Stepwise edits to a minibinder for peptide deformylase

The target is peptide deformylase from Bacillales.

Target sequence: MCVIYLVDEHGIEHEYFFINPKIIRESVHKIYLPQGEGCLSVDRPIYGIVPRNERITVKYKNLYGEEKILKLKGHASIVAQHEIDHLNGVMFFEHIDKVSPLSPPNNATSIY

Starting minibinder: LRLTVMGTFERVGDRYRLVRITWLLDRPDARLIQYEPPGGVYVSSRRAAARFVRRVARRIRRAAQ

Backbone model:
């Protein structure tokens, strides 16, 4: 299970419980962090563009067993995709283009 | 300052173990940071897991100021 804590652009705090989260919808447009993604348990950083869907819809169960849907975008979408991939045994570097790791796809823009 | 913190826990008996905590500050030089604690970090309930993540988020926000 996952706990997500968000502080939005207005400074408002949001908290969600993700039990068995699944991405059920993904935007065509992708974004990426220019500084990349990483894991502190890796001995050295792995560099490359990690394209993520700009907007996702997540289906999950809350604390009460109720099925819920949450739409995420931007930074929250990136974090959620990173973690849901982990739940599915997928690491961030699996998304990096093996031929041109520093070249973003045509449908991806830097979030900055 | 926008912030996303996501904590992943697994059930171990009657407790929950923190497997991973991941966060991203909304600023141009940000990297996605992920930490997998090597020692056991355990909480007693799902609500305690939420409180733990909130405390981490509060600490990150203070450090970013």
């Amino acid at each position: 299970m996952c706990v997500i804590y968000l502080v939005d652009e207005h400074g408002i705090e949001h908290e969600y419980f993700f039990i068995n989260p699944k991405i059920i919808r993904e935007s065509v447009h992708k974004i990426y962090l220019p500084q990349g993604e990483g894991c502190l348990s890796v001995d050295r950083p792995i560099y490359g563009i990690v394209p993520r869907n700009e907007r996702i819809t997540v289906k999950y169960k809350n604390l009460y067993g109720e099925e819920k849907i949450l739409k995420l975008k931007g930074h929250a979408s990136i974090v959620a995709q990173h973690e849901i991939d982990h739940l599915n045994g997928v690491m961030f570097f699996e998304h990096i283009d093996k031929v041109s790791p520093l070249s973003p796809p045509n449908n991806a823009t830097s979030i900055y | 300052l926008r912030l996303t913190v996501m904590g992943t826990f697994e059930r171990v008996g009657d407790r929950y173990r923190l497997v991973r905590i991941t966060w991203l500050l909304d600023r141009p030089d940000a990297r996605l940071i992920q930490y997998e604690p090597p020692g056991g970090v355990y909480v007693s309930s799902r609500r305690a897991a939420a409180r733990f993540v909130r405390r981490v988020a509060r600490r990150i926000r203070r450090a970013a100021q």

Nothing here was measured in the laboratory: all structures and all changes in binding are computed.

Step 1. R2W+L3F+E36D leaves predicted binding essentially unchanged, and the starting design remains the incumbent. On the binder's first strand, Trp2 lies against target Asp8 and Glu9, as arginine did. Phe3 keeps the backbone hydrogen bond to target Val7 and extends to Tyr5, while Asp36, in a loop, gains a backbone hydrogen bond to target Ser41. These added contacts bring no net benefit.

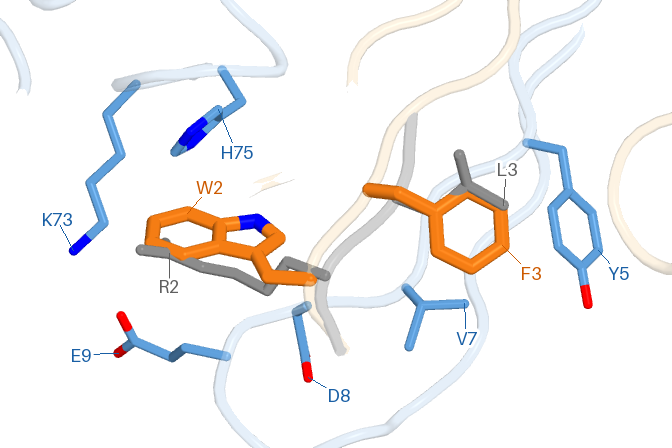
R2W and L3F near target Tyr5, Val7, Asp8 and Glu9, with old side chains in gray, new ones in orange and target residues in blue. Only one of the repeated predictions is pictured each time, with dashes for its possible hydrogen bonds; the description keeps to bonds found in a majority of the models.

Step 2. L3F+T8G+Q34N is predicted to weaken binding and is dropped. Phe3 again reaches target Tyr5. Gly8, on the same strand, gives up threonine's contact with target Cys2 and its hydrogen bond to Glu83. On the third strand, the shorter Asn34 still bonds to target His82 and adds the Gly38 backbone, but loses Glu83 and His86. Either the lost polar contacts or glycine's poor fit to a strand could be responsible.

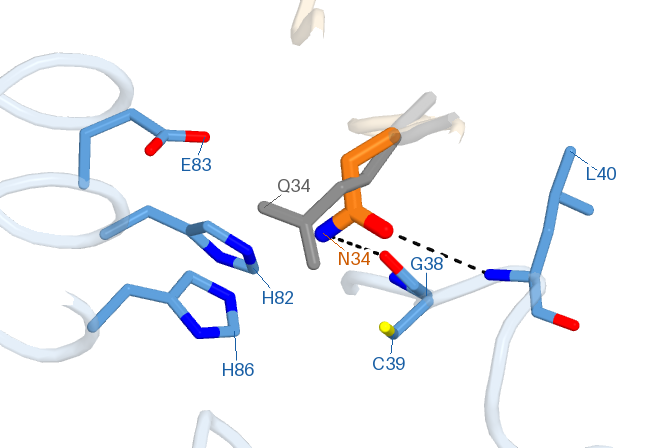
Q34N with target Gly38, Cys39, His82, Glu83 and His86.

Step 3. P28V makes no appreciable difference to predicted binding and is not kept. The binder's loop proline rested on target Tyr112, which valine only grazes. Binder Ala30 now meets that tyrosine, so the loop may simply substitute one contact for another.

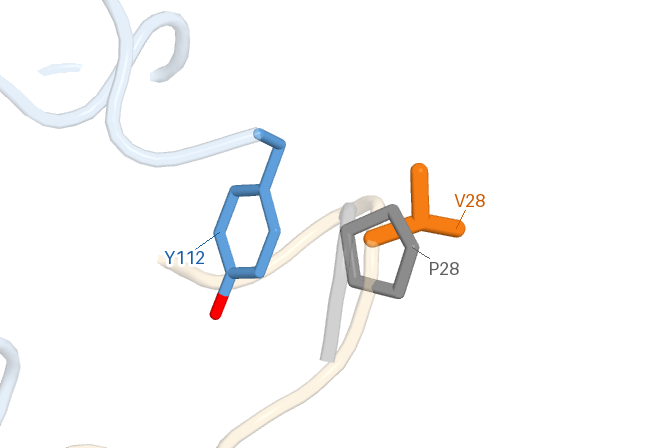
P28V beside target Tyr112.

Step 4. With T8H+R20K+R61K, predicted binding stays level and the incumbent stands. His8 loses the hydrogen bond to target Glu83 but touches Leu87 as well as Cys2. On the second strand, Lys20 exchanges the salt bridge to target Glu83 for a hydrogen bond to His86, remaining against both. In the helix, Lys61 keeps the salt bridge to target Glu13 and shifts from Val7 to Tyr5. Both lysines preserve a long, positive side chain, which may limit the disturbance.

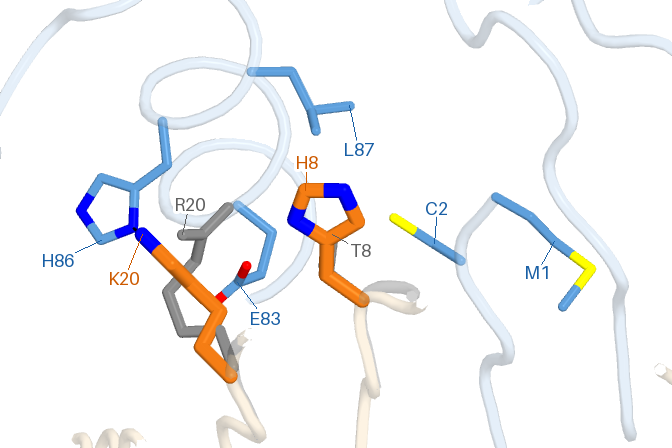
T8H and R20K with target Cys2, Glu83, His86 and Leu87.

Step 5. R54K is neutral in the calculation and is not adopted. This helix position stays against target Tyr5 but no longer forms a salt bridge with Glu15. That ion pair appears dispensable, although new backbone bonds from binder Leu32 to target Gly36 and Gly38 could offset its loss.

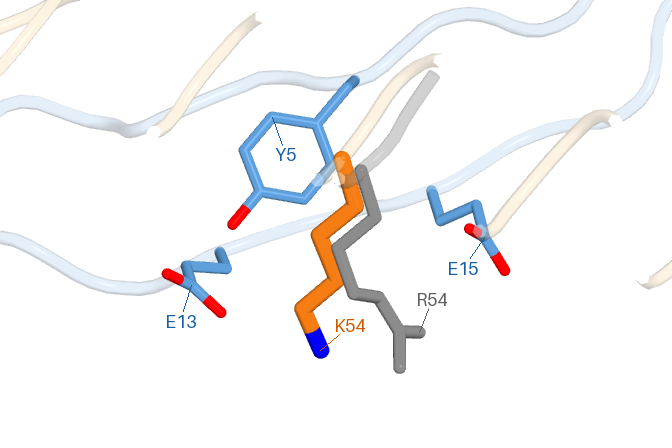
R54K near target Tyr5, Glu13 and Glu15.

Step 6. R31Y has no clear effect on predicted binding, so the incumbent is retained. Tyrosine lies against target Gln35 just as arginine did, suggesting that this binder loop position does not require a positive charge.

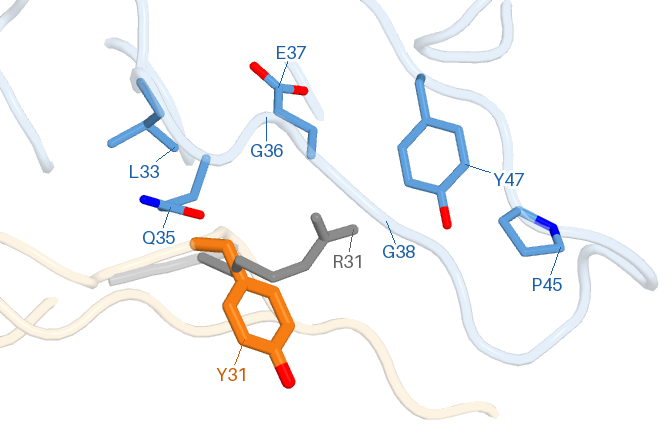
R31Y beside target Gln35, Gly36 and Glu37.

Step 7. G7A is predicted to strengthen binding and gives a new incumbent. Both residues make the same backbone hydrogen bond to target Val3, so the added methyl group brings no new partner. Next to it, however, binder Met6 gains contact with target Ala80, while binder Gln34 loses its bond to Glu83. Alanine is less flexible than glycine and may steady the binder strand that pairs with the target's N-terminal strand.

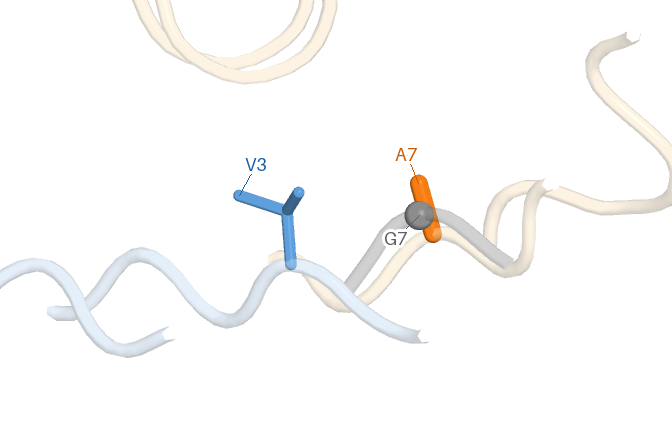
G7A opposite target Val3.

Step 8. Predicted binding is stronger again with A30P+R46K+A50M, and all three edits are carried forward. In the helix, Ala50 reached only target Phe17, whereas Met50 spreads over Val3, Glu15, Tyr16, Phe17 and Leu63. Lys46 keeps target Met1 and Leu63 and adds Phe17. In the loop, Pro30 settles against target Leu33 and Tyr112, and binder Asp29 and Arg31 gain hydrogen bonds to Gln35 as Asp26 loses those to His75 and Tyr112. Covering a largely hydrophobic patch with methionine is a plausible source of the gain, but this step cannot separate the edits.

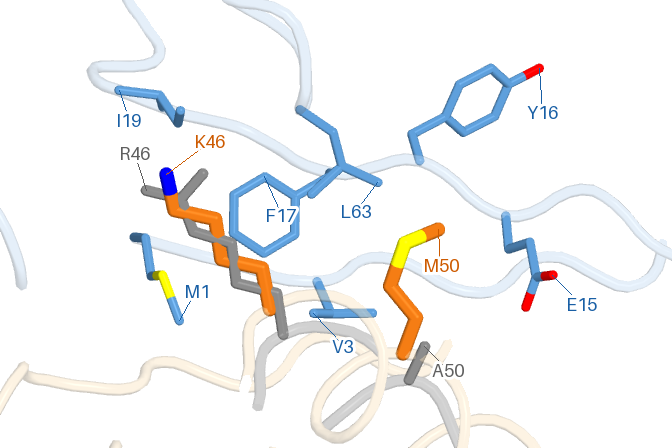
A50M and R46K with target Met1, Val3, Glu15, Phe17 and Leu63.

Step 9. R20S is disfavored by the calculation and is discarded. Binder Arg20 lay along target Glu83 and His86 and formed a salt bridge with the glutamate; serine keeps just a hydrogen bond to Glu83. Lysine also lacked the salt bridge in step 4 yet was tolerated alongside other edits, so reach and positive charge probably matter more than that particular bridge.

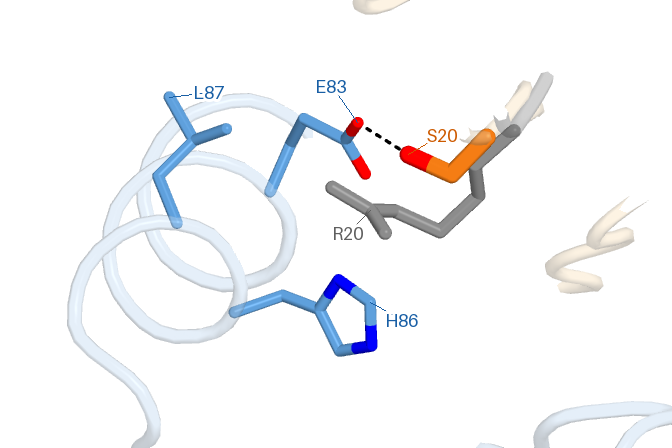
R20S facing target Glu83, His86 and Leu87.

Step 10. L3H+A7M+Q34D makes predicted binding much weaker and is rejected. His3 and Met7 preserve the backbone bonds to target Val7 and Val3. Asp34 keeps glutamine's hydrogen bonds to target His82 and His86 and adds backbone bonds to Gly38 and Leu40. The contacts alone do not explain so large a loss. Possible causes include a negative charge near target Glu83, a polar ring against Val7, and crowding at binder position 7.

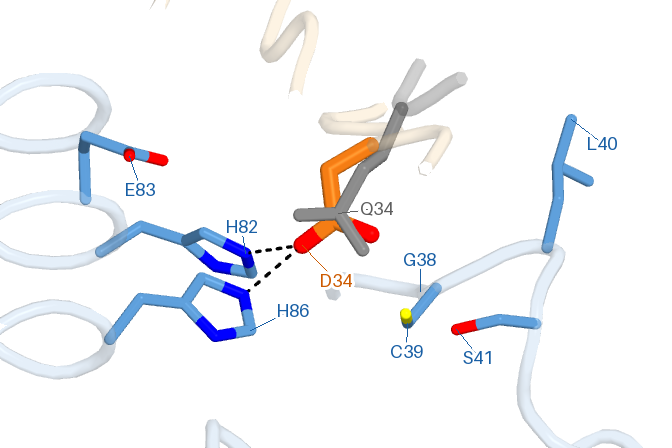
Q34D among target Gly38, Leu40, His82, Glu83 and His86.

Step 11. T4Y alone is predicted to weaken binding sharply, and the incumbent is kept. Binder Thr4 sits between Ile4 and Leu6 of the target's strand and Ala76 and Val79 of its helix. Tyrosine retains Leu6 and Ala76 and reaches His75, but loses Ile4 and Val79. The space seems to suit a compact, beta-branched side chain, with too little room for an aromatic ring.

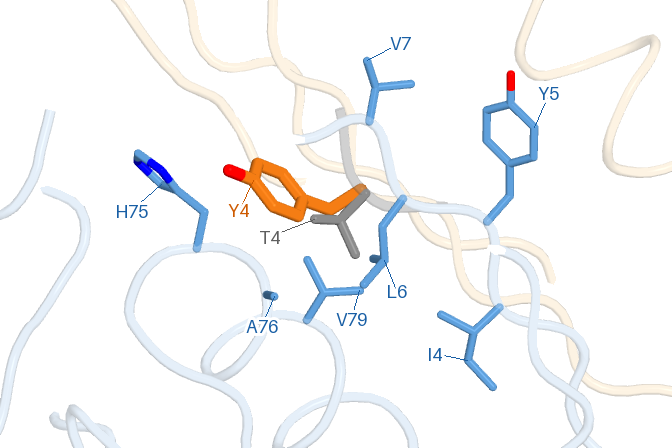
T4Y with target Ile4, Leu6, His75, Ala76 and Val79.

Step 12. Predicted binding is about the same with T8S, which is not taken up. Threonine rested against target Cys2, while serine makes only glancing contact with it and its neighbors. Together with the histidine of step 4, this suggests that the binder's side chain here contributes little.

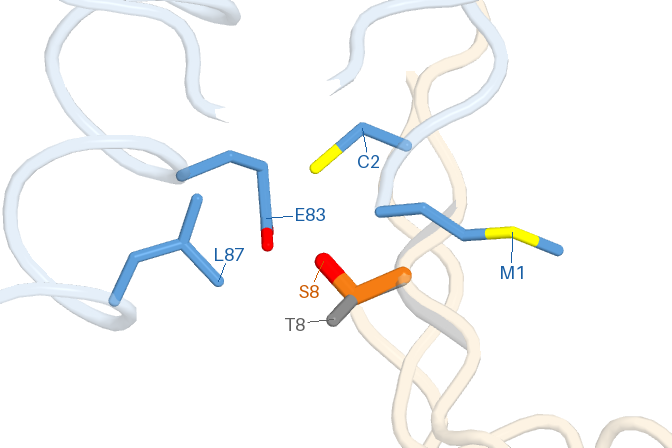
T8S near target Met1, Cys2, Glu83 and Leu87.

Step 13. P30E is neither favored nor disfavored by the calculation, and Pro30 stays. Glutamate gives up proline's close contact with target Leu33 and Tyr112. The binder loop also loses its hydrogen bonds to target Gln35, while binder Asp26 regains one to His75. The loop appears to have comparable alternative arrangements, making proline a less likely source of the gain in step 8.

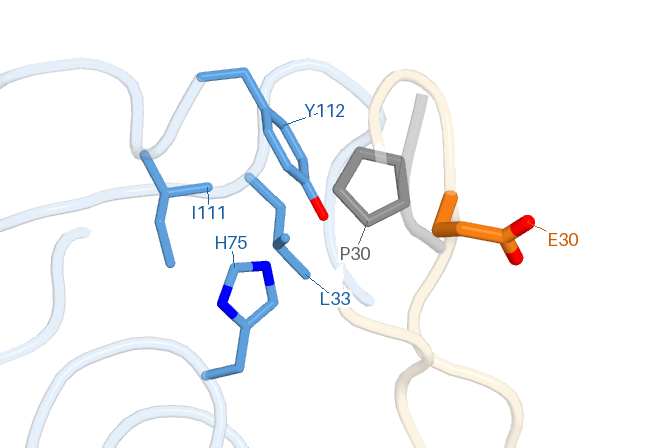
P30E with target Leu33, His75 and Tyr112.

Step 14. R31P is predicted to weaken binding and is set aside. Binder Arg31 lay against target Gln35 and hydrogen-bonded to it, whereas proline scarcely reaches it. The hydrogen bond disappeared without penalty in step 13, and tyrosine was tolerated here. The likelier causes are therefore the lost side-chain contact or proline's restriction of the loop backbone.

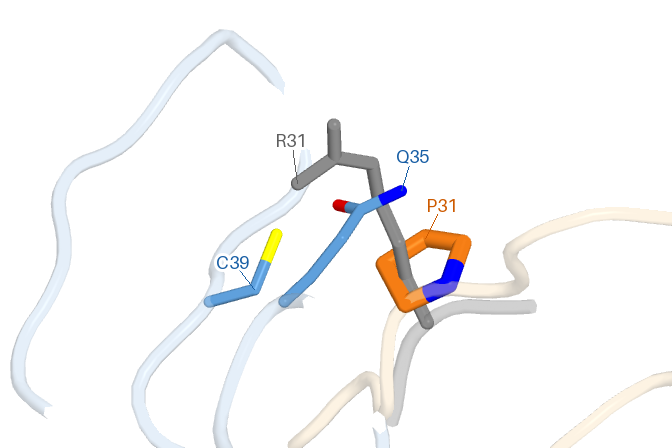
R31P near target Gln35 and Cys39.

Step 15. A7G+R31P+K46R also gives weaker predicted binding, leaving the incumbent in place. Pro31 again withdraws from target Gln35. Gly7 keeps its backbone bond to target Val3, but binder Thr4 loses target Ile4, and binder Met6 loses Phe18 and Ala80. Arg46 meets the same target residues as lysine: Met1, Phe17 and Leu63. The result agrees with the individual effects in steps 7 and 14.

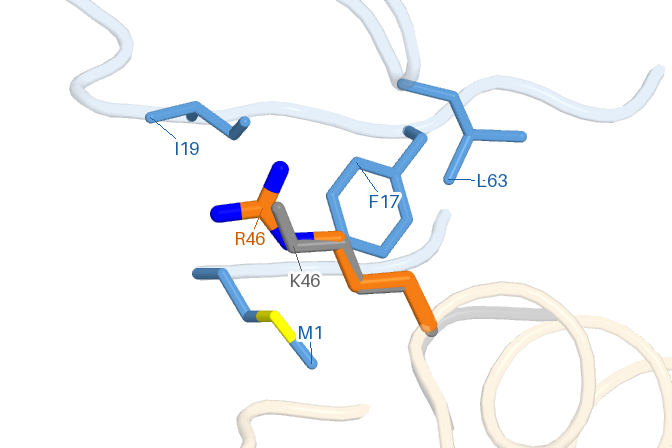
K46R against target Met1, Phe17 and Leu63.

Step 16. R61M is favored by the calculation and becomes part of the incumbent. Near the end of the binder helix, methionine keeps the contact with target Val7 and gives up the salt bridge to Glu13. Binder Leu1 now meets target Leu6 and Ala76, and binder Arg2 adds a backbone bond to Val7. An uncharged, hydrophobic side chain may suit the valine better than arginine or lysine and help this end of the strand pairing to close.

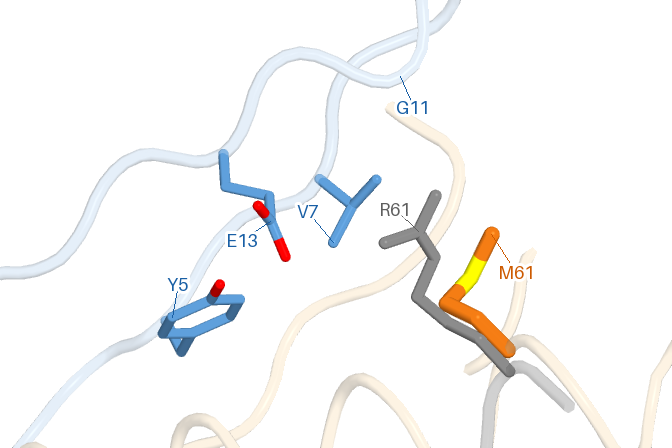
R61M with target Tyr5, Val7 and Glu13.

Step 17. R2W+L32I+M50F is predicted to weaken binding greatly and is not kept. Trp2 retains the backbone bond to target Val7 but leaves Asp8 and Glu9. In the loop, Ile32 keeps target Glu37 and His82 and adds Leu33. Phe50 covers most of methionine's patch but misses target Leu63. A rigid ring may fit there less well than a flexible chain, though these modest contact changes neither account for the size of the loss nor identify the responsible edit.

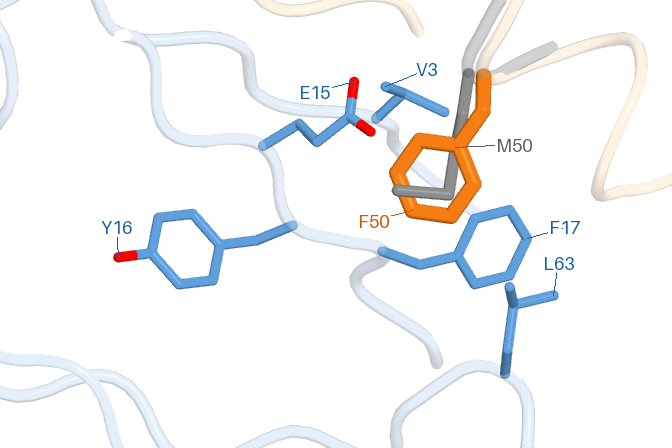
M50F over target Val3, Glu15, Tyr16, Phe17 and Leu63.

Step 18. K46R on its own leaves predicted binding effectively where it was, so the binder keeps Lys46. Either residue lies against target Met1, Phe17 and Leu63, presumably through its aliphatic stem. With step 13, this points indirectly to Met50 as the main contributor in step 8.

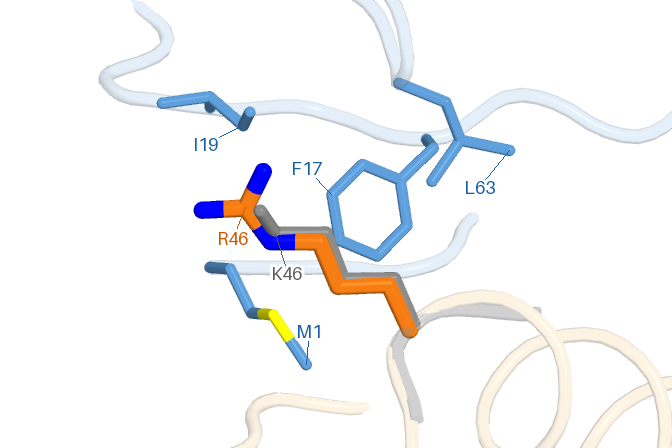
K46R beside target Met1, Phe17, Ile19 and Leu63.

The best design overall is the incumbent from step 16, carrying G7A+A30P+R46K+A50M+R61M. Its predicted binding is much stronger than that of the starting design, and its interface is modelled with confidence.

Final minibinder: LRLTVMATFERVGDRYRLVRITWLLDRPDPRLIQYEPPGGVYVSSKRAAMRFVRRVARRIMRAAQ

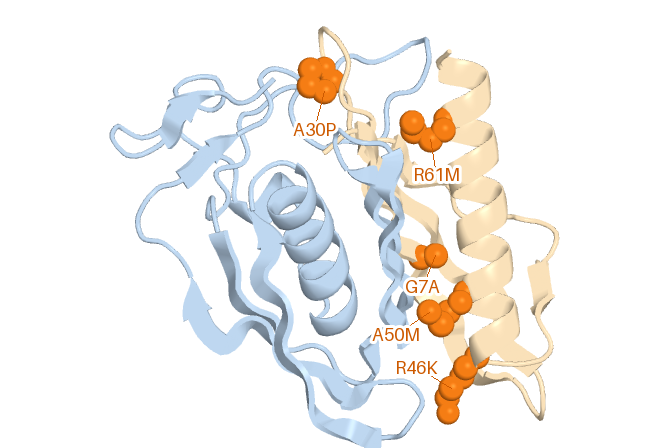
The final complex, with the target in pale blue, the binder in pale orange and side chains that differ from the start as orange spheres.

For this target, the predictions favor a binder strand that pairs through its backbone with target Met1, Val3, Tyr5 and Val7. On that strand, position 4 calls for a compact side chain such as threonine, and position 7 does better with alanine than glycine, while Met6 reaches target Ile4, Phe18 and Ala80. The binder helix is best served by flexible hydrophobic side chains: methionine at 50 over target Val3, Phe17 and Leu63, and methionine at 61 against Val7. Facing target His82, Glu83 and His86, the favored designs keep a long basic residue at 20 and glutamine at 34. Binder positions 8, 28, 30, 46 and 54 tolerate the single substitutions tried.

The predictions argue against tyrosine at binder position 4, serine at 20 and proline at 31. Asparagine or aspartate at 34 and phenylalanine at 50 also warrant caution, although they appear only within disfavored combinations. Overall, a steady paired strand and well-fitted hydrophobic contacts seem to count for more in the calculation than individual salt bridges at the edge of the interface.